Q: A lysine on one strand of the target, a glutaredoxin family protein from Alicyclobacillus, hydrogen-bonds to both the backbone and a side chain of a nanobody's CDR3 loop. These are the sequences, numbered sequentially rather than by an antibody scheme.

Target: MAKVKVYASSTCVYCRKAKEFLKQNEVDYEEVDVMTEIGKHELEKLGFNVVPILLIDDQVIRGFNKVAIQEALHLDMTTP

Starting binder: EVQLVESGGGLVQAGGSLRLSCVASGITSLSGPMAWYRQPPGNERDWVATIAGGRTVYADSVKGRFTVSRDNAKNTLYLQMNSLEPEDTATYYCWDFFNNIWGQGTLVTVSS

How do they meet?

A: Structures and binding effects here are all predictions, with no binder made or tested. The lysine is target K5, bonded to binder F97 and N100. Binder P33, F97 and F98 cover a patch around target L46 and L55, while binder Y37, W47 and T50 meet the helix bearing H41 and K45. Each variant is compared with the baseline, the best design so far.

Q: Is binding preserved with G32→D in CDR1 and F98→L in CDR3?

A: Preserved and improved, by prediction, so both carry forward. Binder G32 only grazed the target; D32 forms a backbone hydrogen bond with target D57 and rests against D58 and V60. The smaller L98 keeps target K3, V4, L55 and D57 but releases K5 and I56. Neither mutation can take sole credit.

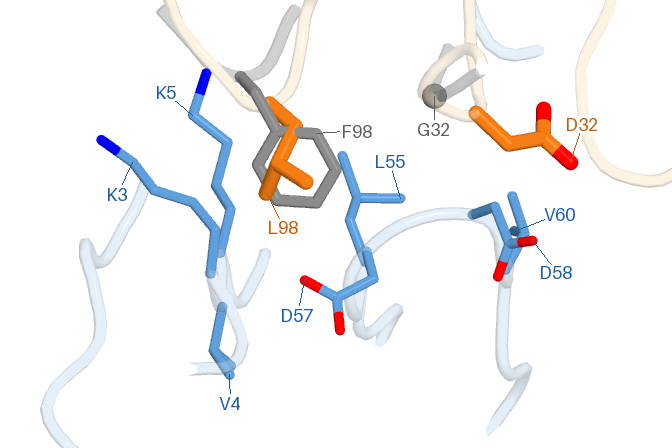
G32→D and F98→L near target K3, L55, D57 and D58, with old side chains gray, new ones orange and target residues blue. The close-ups each come from a single predicted structure, whose polar contacts are dashed; only those that persist from model to model count as bonds in the text.

Q: Is D32→S a gain, a loss or neutral?

A: A predicted gain, and the new baseline. Serine gives up aspartate's contacts and only brushes target D57, while binder F97 regains a contact with target K45. Removing a negative charge beside target D57 and D58 may outweigh the lost hydrogen bond.

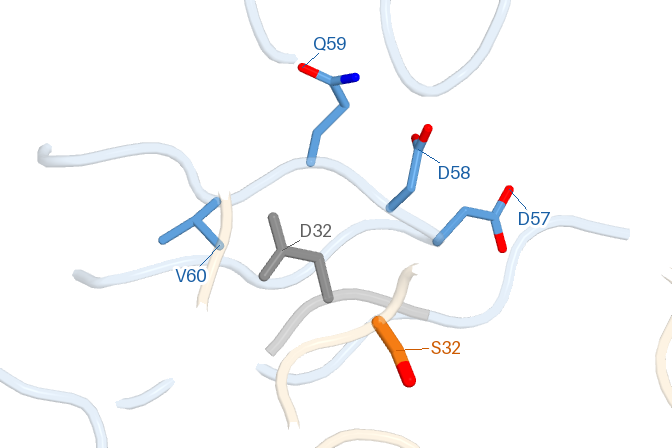
D32→S beside target D57, D58 and V60.

Q: Does L98→P bind worse than the baseline?

A: Yes, far worse in the prediction. Leucine reaches target K3, L55 and D57, whereas proline keeps only L55. Its short ring probably covers too little and may distort CDR3.

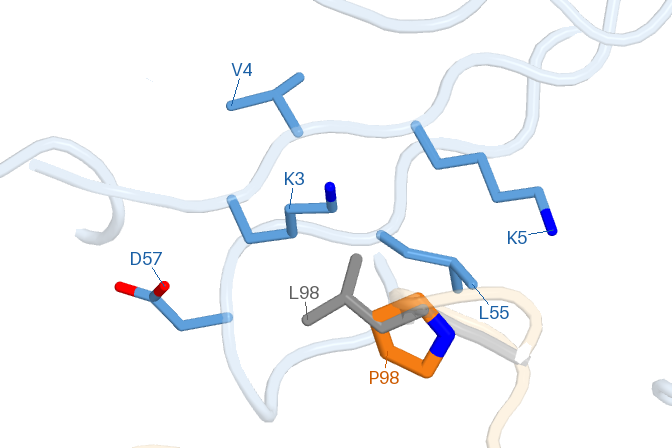
L98→P near target K3, L55 and D57.

Q: Does binding survive P33→R with F97→W?

A: No, it is predicted to fall sharply, with no reliable placement on the target. Binder P33 lay against target L46 and L55, and F97 against E42, K45 and L46. A charge on the leucines or a bulkier ring could each be responsible.

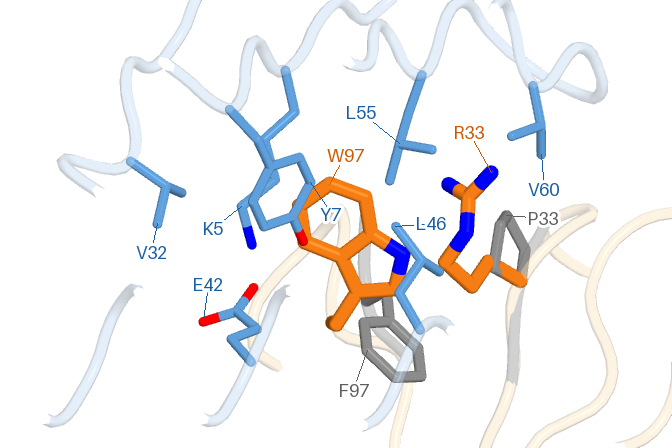
P33→R and F97→W, laid onto the earlier pose, near target E42, L46 and L55.

Q: How would you label G53→I in CDR2?

A: Neutral, as modelled, so glycine stays. It skimmed target V60, while isoleucine leans on target D58. A hydrocarbon presumably earns little against an acid.

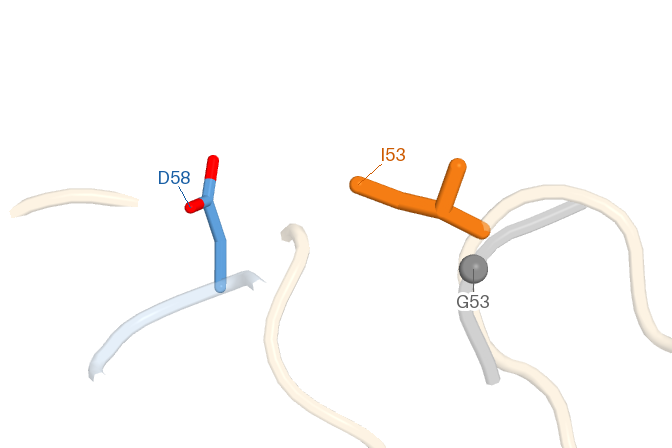
G53→I beside target D58.

Q: Is S32→V with N99→Y worse?

A: No, predicted binding is comparable, and neither is kept. Valine, like serine, hardly reaches the target around D57. Tyrosine turns a glancing contact with target K3 into a fuller one, without evident benefit.

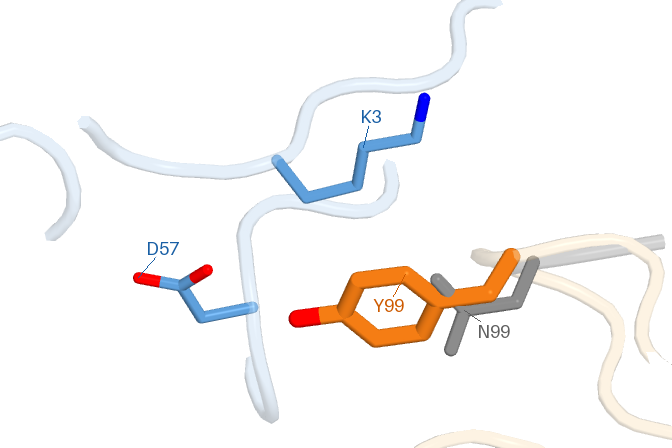
N99→Y near target K3 and D57.

Q: Is binding preserved with P33→L and G53→N?

A: No, the predicted loss is large, and the pose becomes uncertain. Binder P33 sat on target L46 and L55, while G53 scarcely met V60. Since position 53 tolerated isoleucine, losing the compact, rigid proline is the likelier cause, though this pair cannot prove it.

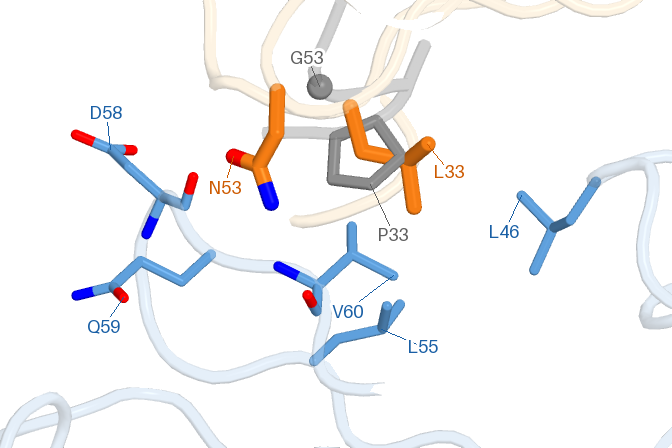
P33→L and G53→N near target L46, L55 and V60.

Q: Gain, loss or neutral for S31→A with N100→G?

A: A computed gain, and both join the baseline. Alanine settles against target D58, which serine only grazed. Glycine surrenders asparagine's hydrogen bonds to target K5 and E30, so those appear dispensable. Binder P33 also picks up target V60, while binder R55 leaves target F48. Closer CDR1 contact or a freer CDR3 might explain the gain.

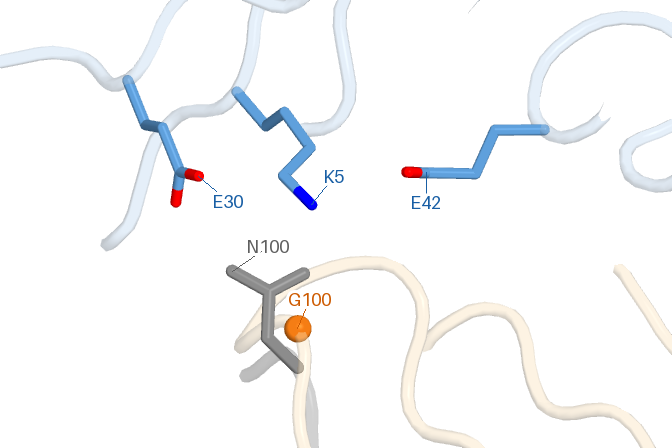
N100→G near target K5 and E30.

Q: Does L98→Y weaken binding?

A: Yes, severely by prediction, leaving no dependable pose. Leucine fitted among target K3, V4, L55 and D57, where a long aromatic side chain may now be too large.

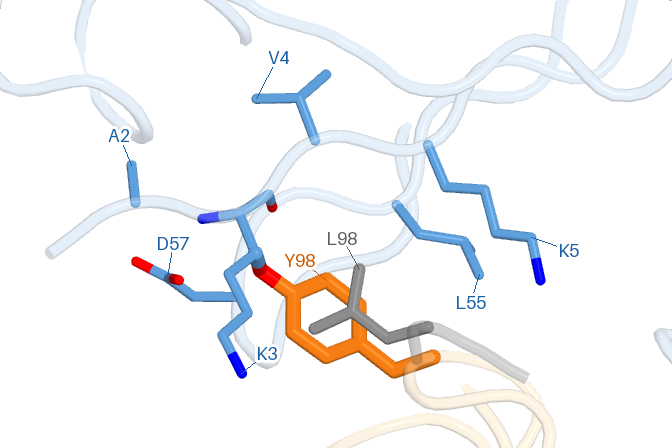
L98→Y among target K3, V4, L55 and D57.

Q: Is binding preserved by L98→F, which restores the starting residue?

A: No, predicted binding drops steeply, and no convincing pose replaces leucine's fit against target K3, V4, L55 and D57. Phenylalanine did sit here at the start, so its fit seems to depend on the since-altered loops.

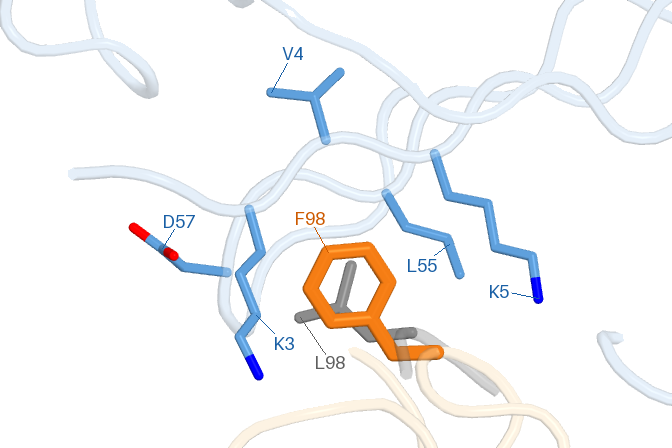
L98→F among target K3, V4, L55 and D57.

Q: How would you label P33→L together with L98→F?

A: A large predicted loss, without a settled pose. The pair replaces the proline on target L46 and V60 and the leucine on L55. L98→F is already this damaging alone, so little is learned about position 33.

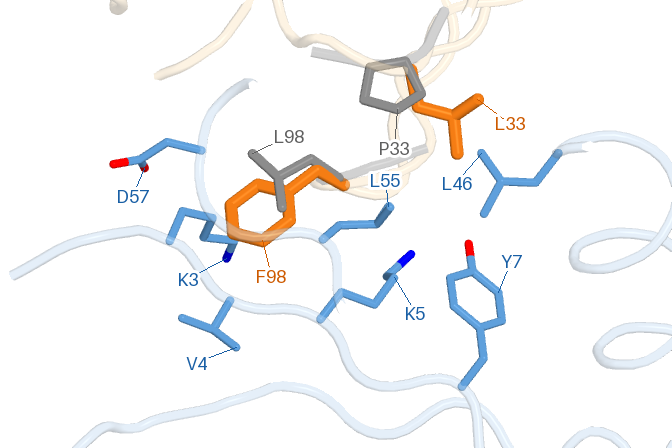
P33→L and L98→F, laid onto the earlier pose, near target K3, L46 and L55.

Q: Is F97→M worse than the baseline?

A: Yes, far worse as computed, with no trustworthy placement. Phenylalanine lay against target E42, K45 and L46 while its backbone bonded to K5. Methionine is also hydrophobic, but its flexible chain probably cannot replace that flat ring.

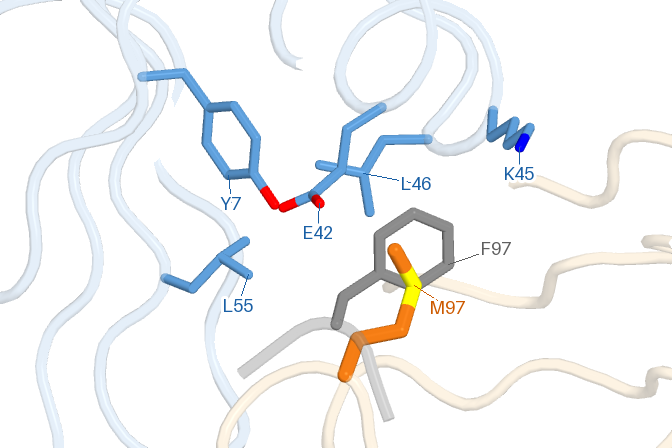
F97→M near target E42, K45 and L46.

Q: Does binding hold with L98→D and G100→I?

A: No, it is expected to fall greatly, and the pose is unresolved. Aspartate would bring a negative charge beside target L55 and D57, where leucine nestled. Isoleucine adds bulk where glycine just brushed target K5. Either could be the cause.

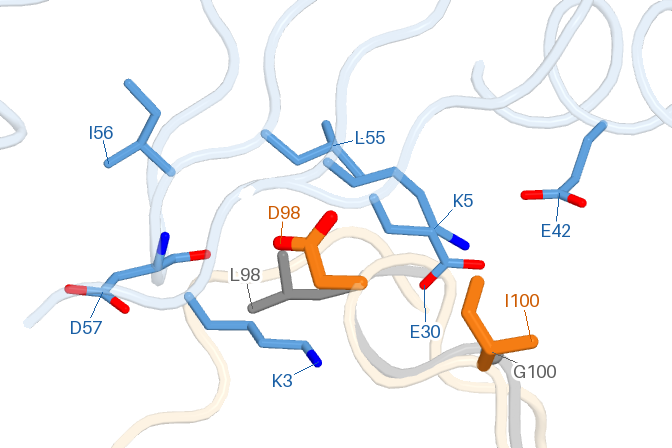
L98→D and G100→I, laid onto the earlier pose, near target K5, L55 and D57.

Q: Gain, loss or neutral for V57→D in the binder's CDR2?

A: A predicted gain, and it carries forward. Neither valine nor aspartate touches the target consistently, so the contacts don't explain it.

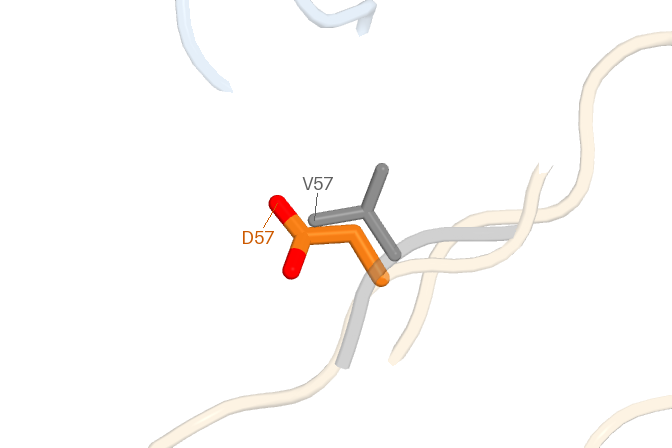
Binder V57→D, with no target residue close enough to draw.

Q: On this baseline, is L98→F worse?

A: Yes, far worse in the prediction. Leucine holds target K3, L55 and D57, whereas phenylalanine again yields no credible pose. The CDR2 mutation does not rescue it.

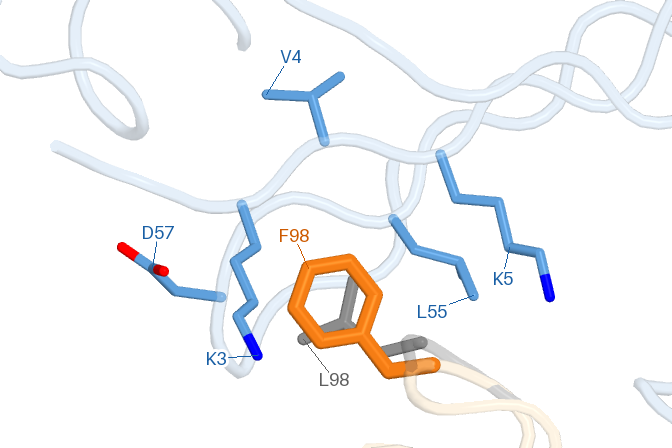
L98→F near target K3, L55 and D57.

Q: Is binding preserved with L98→V and N99→T?

A: No, it is predicted to be much reduced. Valine keeps target K3 and L55 but loses D57, while threonine, like asparagine, only skims K3. Valine's shorter reach is the likelier cause, though it isn't isolated.

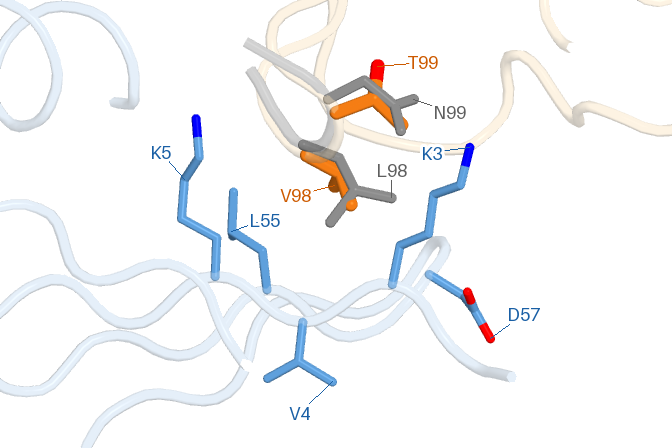
L98→V and N99→T near target K3, L55 and D57.

Q: Which design is best overall?

A: The one carrying S31→A, G32→S, V57→D, F98→L and N100→G. It is predicted to bind far better than the start, with a confidently modelled interface.

Final binder: EVQLVESGGGLVQAGGSLRLSCVASGITSLASPMAWYRQPPGNERDWVATIAGGRTDYADSVKGRFTVSRDNAKNTLYLQMNSLEPEDTATYYCWDFLNGIWGQGTLVTVSS

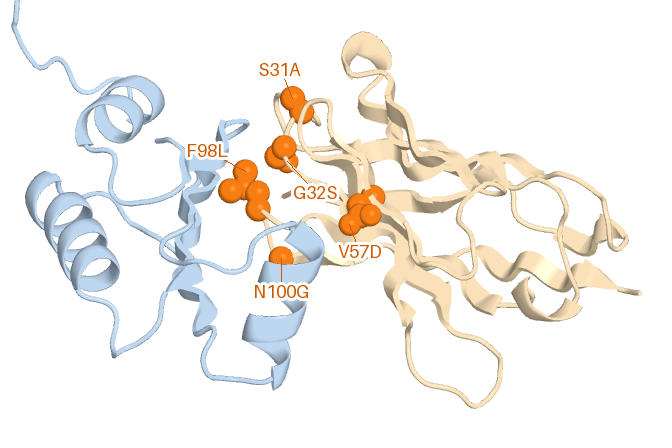
The final complex, with the target pale blue, the binder pale orange and side chains that differ from the start as orange spheres.

Q: What does this target want from a binder?

A: The predictions favor a closely fitted hydrophobic center. That means phenylalanine at binder 97 against target E42, K45 and L46, with its backbone bonded to K5, and leucine at 98 against target K3, L55 and D57. They also appear to favor proline at 33, over target L46 and V60, although it was never changed alone.

Around that center, binder Y37 hydrogen-bonds to target H41, and binder T50 and R55 to the backbones of target K45 and L46. Binder W47 rests on target K45, and binder W95 on target E42. The favored design has small, uncharged residues at binder 31, 32 and 100, and aspartate at 57 for reasons unknown.

Extra bulk at binder 53 or 99 shows no predicted benefit. The predictions argue against an acid at 32, methionine at 97, and aromatics or proline at 98 in these loops, and probably against shorter or charged side chains at 98 too.